Target, a Lasiosphaeriaceae coenzyme Q-binding protein COQ10 START domain-containing protein: MGPPPIPHNTAAILSLLPIPTPSYGSGGIFTAACSTRIAASPRQVLDIIRDVADYPAWNSFVRSVTIDAQAPCTPEADLPRLNLGTLFTLHVFMNASAPPTAAGRPTPEELSVLEPINEPADAGGAYPARKGWRIAWRARPTLLTPEWALRCERVAELIEIVGADGADGAVETEYFNWETFYGVLPPVVKLAVGGKVADGLGRSMRELKRRTEGLATGRGEWIGML

Starting design, an 82-residue minibinder: MDLLKLGLTKKEFEIIISGGFELFWESRDDDDDDDDVIDEFVEAMVEAVEEYNGPNGDLSEETKEELRELFRDRAKEFLAAR

Structure prediction before any mutation:
């Protein structure tokens, strides 16, 4: 399968060479993408992404999440978290400076992918073996955005890095995040909010990195707050 | 303008116009007035039609003006209905 064609350490990019998503494949109109290295394991990053109750503490792009429904037979420990098939609503803030009292744009979603990545190295040597996690969510249709007019899916890949010169045995994450837009509305979406979407993904990525790294080293920070 | 050559029914095109305007309205800057939002919407919709038209090339200026008038009238209708 191989890594997405997102350069390392990409703060925010809007691309007309769309990256396929798990649910919709090729044929997108545009992609917003970002990437960074996070000094925490893929599992640690994944746990922060899934813990939507904590988003108000760190995520300025998606400042809260409402879980609308969980899939049947969801374990009790997972009920407050994102799981495969969770129906949820993001409260999205395109402007970073929006006041705390502002209502976000409600964006109904379904968590479409939650799976391990375990891919062998490319036989031709283009990329090493990939181990980690994939998590994705896709927009649910609304009256004004039926599925034929607009489909989009946001994907994160959390790839394990085991550095030769890293701190003794530390596992880090190469974080790739992209959202691809399909249908007839995306040219309008791109022109109206494309830059704001890319900036929002980049902003939430930097905040995710900060939060995760703080918690990975930050037992002392919590203890220090006491 | 013959909307059927875009491969959309009239009802489908109305959904696209409504959805497009709503997106600009909801994403407007704090200091935008109604005319600012309408102008941005109109230009974005003309560009979207050009992209959708694809390999047929750029639209003539006459066609673009017809589309601008259409989209502007529809934006004003949406605002009046609010």
């Amino acid at each position: 399968m191989g890594p997405p064609p997102i350069p390392h350490n990409t703060a925010a990019i809007l691309s007309l060479l769309p990256i396929p998503t798990p649910s919709y494949g090729s044929g997108g109109i545009f992609t917003a993408a970002c990437s960074t290295r996070i000094a925490a394991s893929p599992r640690q990053v994944l746990d922060i992404i899934r813990d939507v109750a904590d988003y108000p503490a760190w995520n300025s792009f998606v400042r809260s999440v409402t879980i609308d429904a969980q899939a049947p037979c969801t374990p009790e420990a997972d009920l407050p978290r994102l799981n495969l098939g969770t129906l949820f609503t993001l409260h999205v803030f395109m402007n970073a400076s929006a006041p705390p009292t502002a209502a976000g744009r409600p964006t109904p979603e379904e968590l479409s992918v939650l799976e391990p990545i375990n891919e062998p190295a490319d036989a031709g040597g283009a990329y090493p073996a990939r181990k980690g996690w994939r998590i994705a969510w896709r927009a649910r249709p609304t009256l004004l955005t039926p599925e034929w007019a607009l489909r989009c899916e946001r994907v994160a890949e959390l790839i394990e890095i085991v550095g030769a010169d890293g701190a003794d045995g530390a596992v880090e994450t190469e974080y790739f995040n992209w959202e691809t837009f399909y249908g007839v509305l995306p040219p309008v979406v791109k022109l109206a909010v494309g830059g704001k979407v890319a900036d929002g993904l980049g902003r939430s990525m930097r905040e995710l990195k900060r939060r995760t790294e703080g918690l990975a080293t930050g037992r002392g920070e919590w203890i220090g707050m006491l | 303008m013959d909307l059927l050559k875009l491969g959309l029914t009239k009802k489908e095109f109305e959904i696209i116009i409504s959805g497009g305007f709503e997106l600009f309205w909801e994403s407007r800057d704090d200091d935008d007035d109604d005319d600012d939002v309408i102008d941005e919407f109109v230009e974005a919709m003309v560009e979207a039609v050009e992209e959708y038209n694809g390999p047929n090339g750029d639209l003539s200026e006459e066609t673009k003006e017809e589309l601008r008038e259409l989209f502007r009238d529809r934006a004003k209708e949406f605002l009046a209905a609010r």

The target site includes a largely hydrophobic, mostly helical stretch from V184 to K196, a loop bearing L144, T145, P146 and W148, and strand residues such as I29 and R105. All structures and outcomes here are computed, not measured, and real binding may differ. Each mutant alters the running best binder, initially the starting design.

## Mutant 1

Would E to R at position 40 be an affinity-maturing change?

Prediction: No, expected affinity stays about flat. This reverses a charge in the binder's second helix, but neither version docks convincingly, so there are no contacts to compare. The starting design stays.

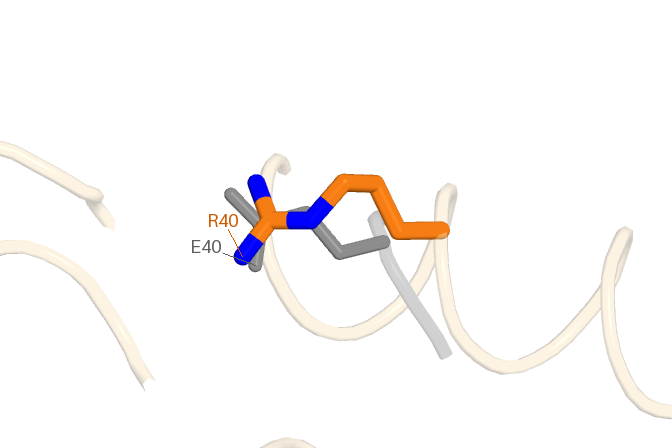
E to R at position 40, with the old side chain gray and the new orange; target residues, blue in other close-ups, are too distant to appear. Dashes in these pictures mark polar contacts in a single prediction; the discussion ignores those that don't recur across predictions.

## Mutant 2

Is I to E at position 16, with E to L at 51, favourable or unfavourable for binding?

Prediction: Unfavourable, as modelled. The first helix gains a charge and the second loses one. With neither design reliably placed on the target, contacts cannot explain the decline. The pair is dropped.

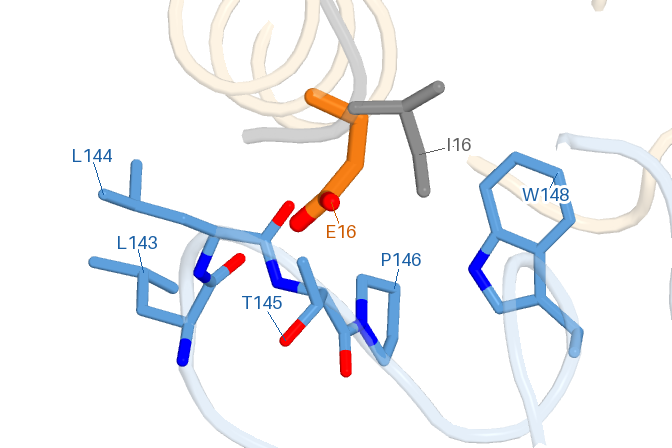
I to E at position 16 near target L143 to P146 and W148, with the old binder laid onto the new pose.

## Mutant 3

With I to L at position 16, S to A at 27 and E to R at 40, does the binder become less sticky?

Prediction: No, it is predicted to become stickier, and a credible pose emerges. Binder L16 rests against target V184 and L185, while binder A27 makes a backbone hydrogen bond to target K196. Binder R40, neutral alone earlier, has no consistent partner. Leucine plausibly suits that hydrophobic patch, though its contribution is not isolated. All three carry forward.

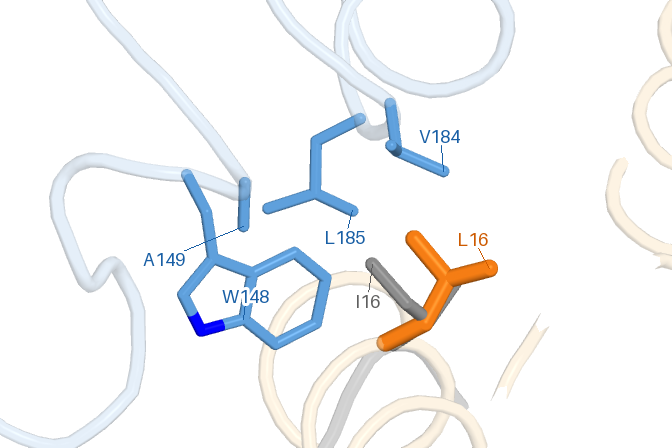
I to L at position 16, with target W148, A149, V184 and L185.

## Mutant 4

Does combining L to Y at position 23, A to M at 44 and E to D at 51 strengthen, weaken or preserve binding?

Prediction: Weakens, by this estimate, and the pose becomes uncertain. Previously, binder L23 met target V189, binder A44 met target L191, and binder E51 formed a salt bridge with target K190. The larger side chains may crowd the target helix, or the shorter aspartate may fall short of the lysine. None is kept.

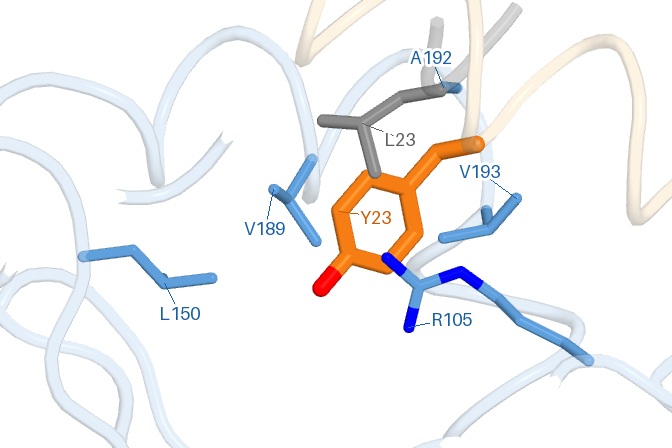
L to Y at position 23, with target R105, L150, V189, A192 and V193.

## Mutant 5

Does L to I at position 23, with F to H at 24, make this a weaker binder?

Prediction: No, modelled binding is essentially unchanged. Binder I23 only grazes target L185, V189 and A192, and binder H24 keeps phenylalanine's contact with target A192 but loses V188. New packing between binder L16 and target W148 may compensate. The running best stands.

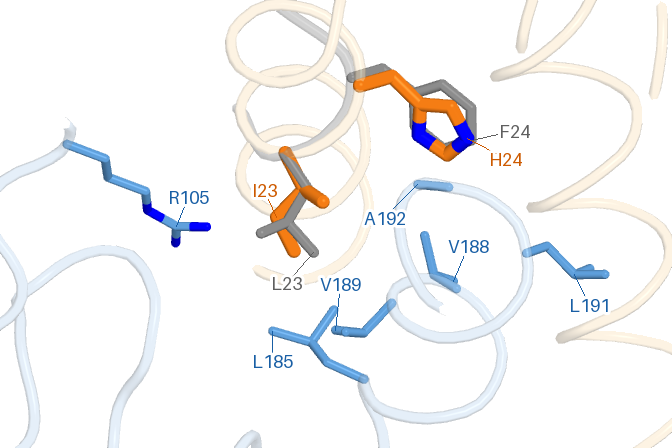
L to I at position 23 and F to H at 24, with target L185, V188, V189 and A192.

## Mutant 6

Would M to L at position 1, L to I at 23, E to D at 26 and E to L at 51 together mature affinity?

Prediction: Yes, predicted affinity matures. Binder position 51 trades its salt bridge with target K190 for packing against target I29 and P187. Little else changes: binder I23 still meets target V189, binder D26 still skims target R105, and position 1 remains without a steady partner. Burying nonpolar surface at 51 is a possible explanation, untested alone. All four carry forward.

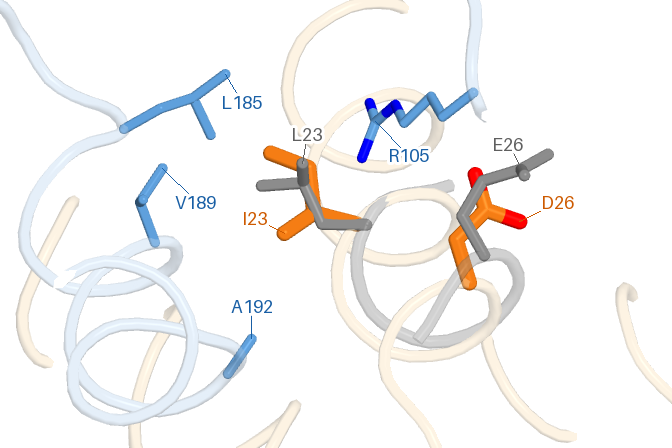
L to I at position 23 and E to D at 26, with target R105, L185, V189 and A192.

## Mutant 7

Is the combination of I to E at position 15, L to M at 16, I to A at 23 and L to Y at 51 favourable or unfavourable?

Prediction: Strongly unfavourable for computed binding, with no dependable pose left. The replaced residues all made hydrophobic contacts: 15 with target P146, 16 with target V184 and L185, 23 with target V189, and 51 with target I29 and P187. Adding charge and reshaping these side chains together probably disrupts the fit. The set is discarded.

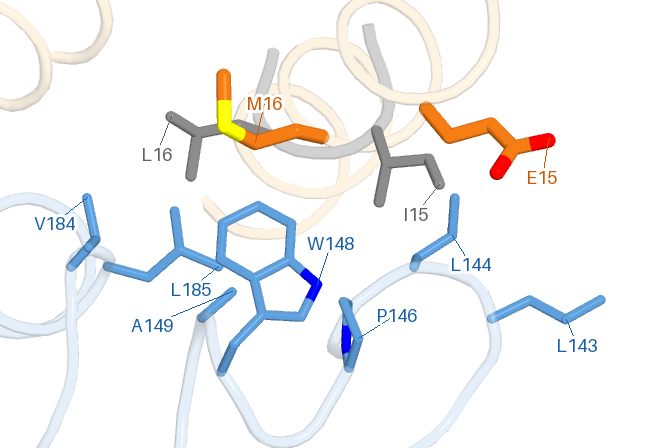
L to M at position 16 and I to E at 15, laid onto the earlier pose beside target P146, W148, V184 and L185.

## Mutant 8

With F to M at position 24, does the binder become less sticky?

Prediction: No, it is expected to become far stickier. Binder F24 touched target V188, L191 and A192, whereas M24 touches only A192. However, binder I23 gains target L185 and V188, and binder E47 forms a salt bridge with target K190, although binder L51 loses target P187. Replacing a rigid ring with a flexible chain may let neighbouring residues settle closer. This becomes the running best.

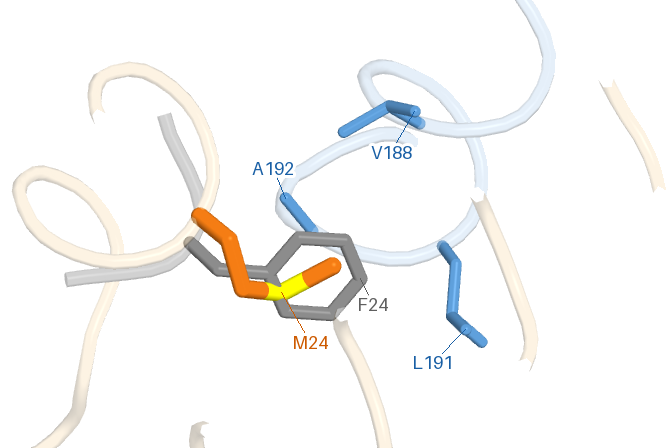
F to M at position 24, with target V188, L191 and A192.

## Mutant 9

Does D to M at position 26, with L to F at 51, strengthen, weaken or preserve binding?

Prediction: Weakens it greatly, by this estimate. Binder position 26 still only brushes target R105. Binder F51 reaches target P187 as well as I29, but binder E47 loses both target P187 and its salt bridge to K190, and binder L16 loses target W148. The bulky ring may displace its neighbour one helical turn away. Neither substitution is kept.

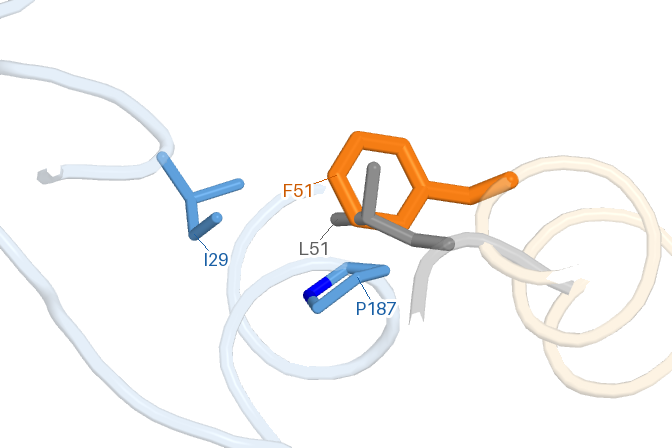
L to F at position 51, with target I29 and P187.

## Mutant 10

Does M to P at position 45 make this a weaker binder?

Prediction: Yes, far weaker as modelled. Binder M45 lay against target V188; proline finds no lasting contact. Lacking a backbone amide hydrogen, it probably distorts the second helix. Binder E43 loses target L191, and binder L16 loses target W148 and L185. Binder K11, E12 and I15 gain target W148, V184 and A149 respectively, apparently without compensating. Methionine stays.

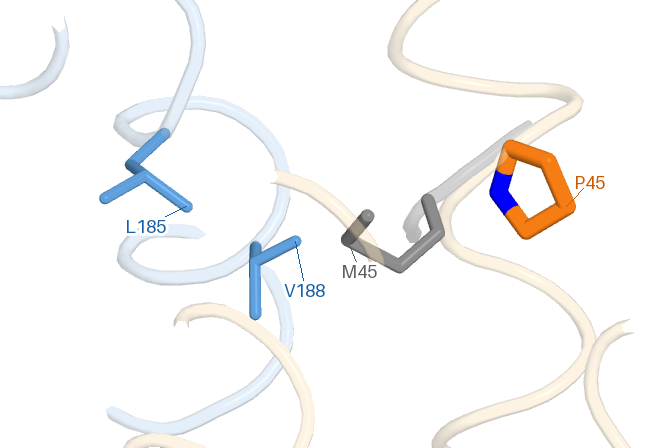
M to P at position 45, with target L185 and V188.

## Mutant 11

Would A to G at position 44, with Y to H at 52, count as affinity maturation?

Prediction: Yes, computed affinity improves. Binder A44 pressed on target V188 and L191, whereas G44 merely skims them and P187. Binder H52 keeps tyrosine's contact with target V184, and binder L51 regains target P187. Smaller residues may let the second helix sit more snugly, though neither can be credited alone. Both carry forward.

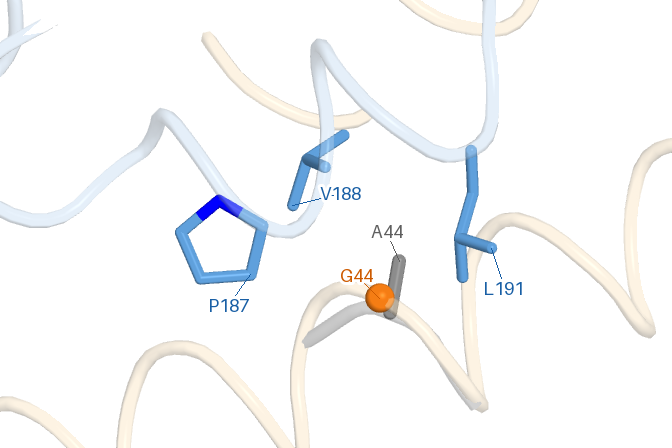
A to G at position 44, with target P187, V188 and L191.

## Mutant 12

Are L to F at position 16, R to K at 28, D to G at 29 and R to P at 40 jointly favourable or unfavourable?

Prediction: Very unfavourable for expected binding. Binder F16 keeps target W148, V184 and L185, position 28 remains unengaged, and position 40 still grazes target L191. Binder G29 loses the salt bridge to target K196. Binder M24 and A48 lose target L191 and V184 respectively, while binder I15 gains target L144. A proline within a helix, or the larger ring, could shift the interface. The running best is unchanged.

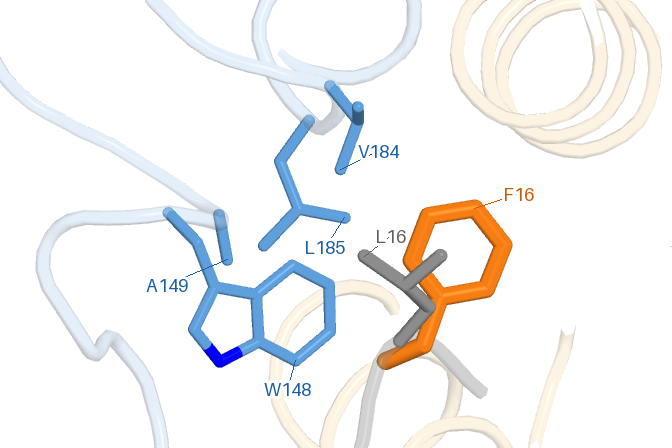
L to F at position 16, with target W148, A149, V184 and L185.

## Mutant 13

With D to Q at position 29, does the binder become less sticky?

Prediction: No, it is modelled as about equally sticky. This binder loop residue gives up its salt bridge to target K196 for a glancing contact. The ion pair therefore seems to add little, perhaps because water competes for both charges. Aspartate is retained.

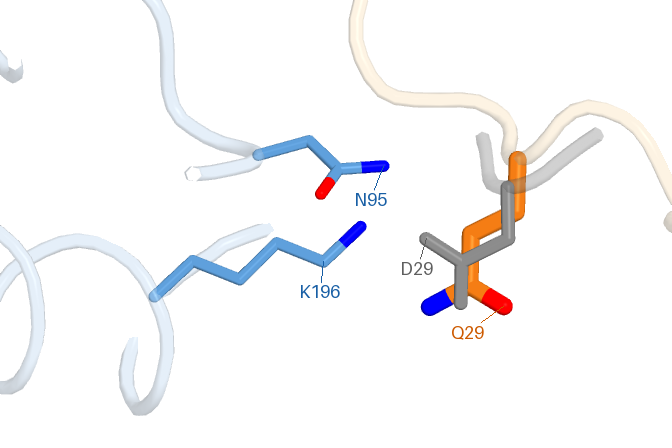
D to Q at position 29, with target N95 and K196.

## Mutant 14

Does E to Q at position 22 strengthen, weaken or preserve binding?

Prediction: Preserves it, by this estimate. These similarly sized binder side chains both lie against target L144, suggesting that the contact needs no charge. The running best keeps glutamate.

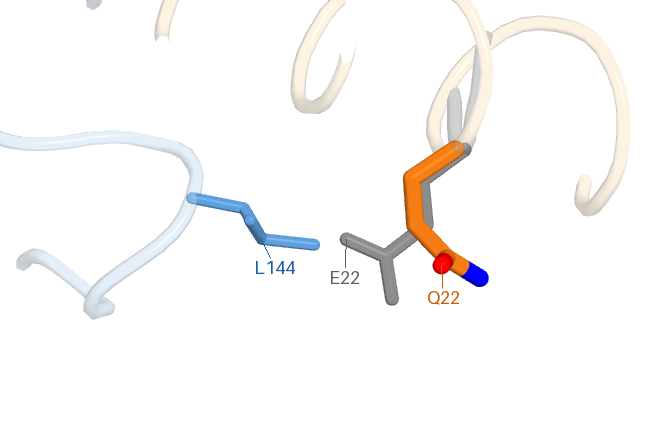
E to Q at position 22, with target L144.

## Mutant 15

Do L to G at position 16, R to Q at 28, A to V at 48 and H to E at 52 make this a weaker binder?

Prediction: Yes, predicted binding is much weaker. Binder L16 nestled against target W148, V184 and L185; glycine scarcely reaches W148 and L185. Binder position 48 keeps target V184 and P187, 52 keeps V184, and 28 remains unengaged. Losing leucine's hydrophobic bulk is a plausible cause, although the other substitutions may contribute. All are dropped.

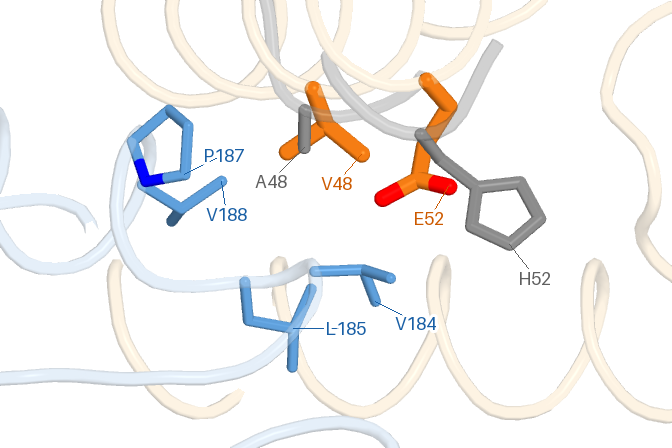
A to V at position 48 and H to E at 52, with target V184, L185, P187 and V188.

## Mutant 16

Would E to A at position 12, D to E at 26 and R to K at 28 mature affinity?

Prediction: No, computed affinity stays roughly level. Binder A12 meets target W148 as glutamate did, so charge there appears dispensable. Position 26 loses only a faint contact with target R105, and 28 still has no regular partner. The running best stands.

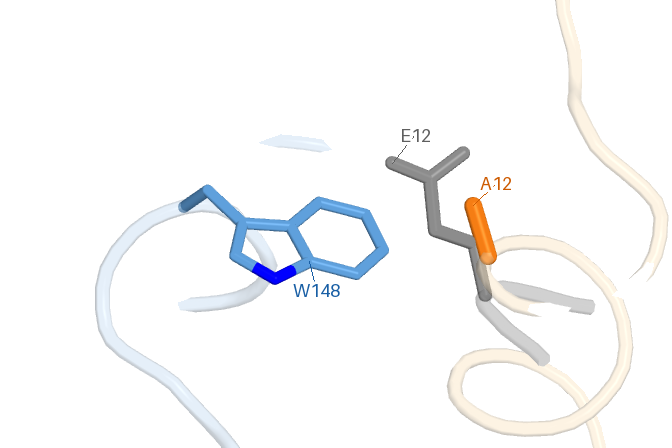
E to A at position 12, with target W148.

## The design and its interface

The overall best is mutant 11, which also carries the substitutions of mutants 3, 6 and 8. It has a confidently modelled interface and is predicted to bind far better than the start.

Final sequence: LDLLKLGLTKKEFEILISGGFEIMWDARDDDDDDDDVIDRFVEGMVEAVELHNGPNGDLSEETKEELRELFRDRAKEFLAAR

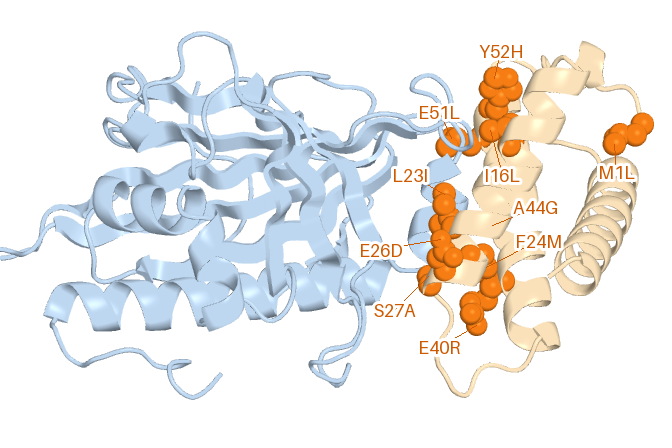
The final complex, with the target pale blue, the binder pale orange and side chains that differ from the start as orange spheres.

The predictions favour two binder helices presenting moderately sized hydrophobic side chains. On the first, I15 covers target P146 and W148, L16 spans target W148, V184 and L185, and I23 meets target T145, L185 and V189. Binder M24 and A27 sit against target A192, with M24 also reaching L191. Methionine over phenylalanine at 24 is the only gain traced to a single substitution.

On the second helix, M45 covers target V188, A48 and H52 meet target V184, and L51 lies against target I29 and P187. Glycine at 44 is favoured together with histidine at 52. An acidic residue at 47 pairs with target K190 and appears worth keeping, whereas the charges at 12, 22 and 29 seem optional.

The predictions argue against proline at 45 and, less certainly because these came in combinations, against proline at 40, aromatic rings at 16, 23 or 51, extra bulk at 44, charge at 15 or 16, and very small residues at 16 or 23.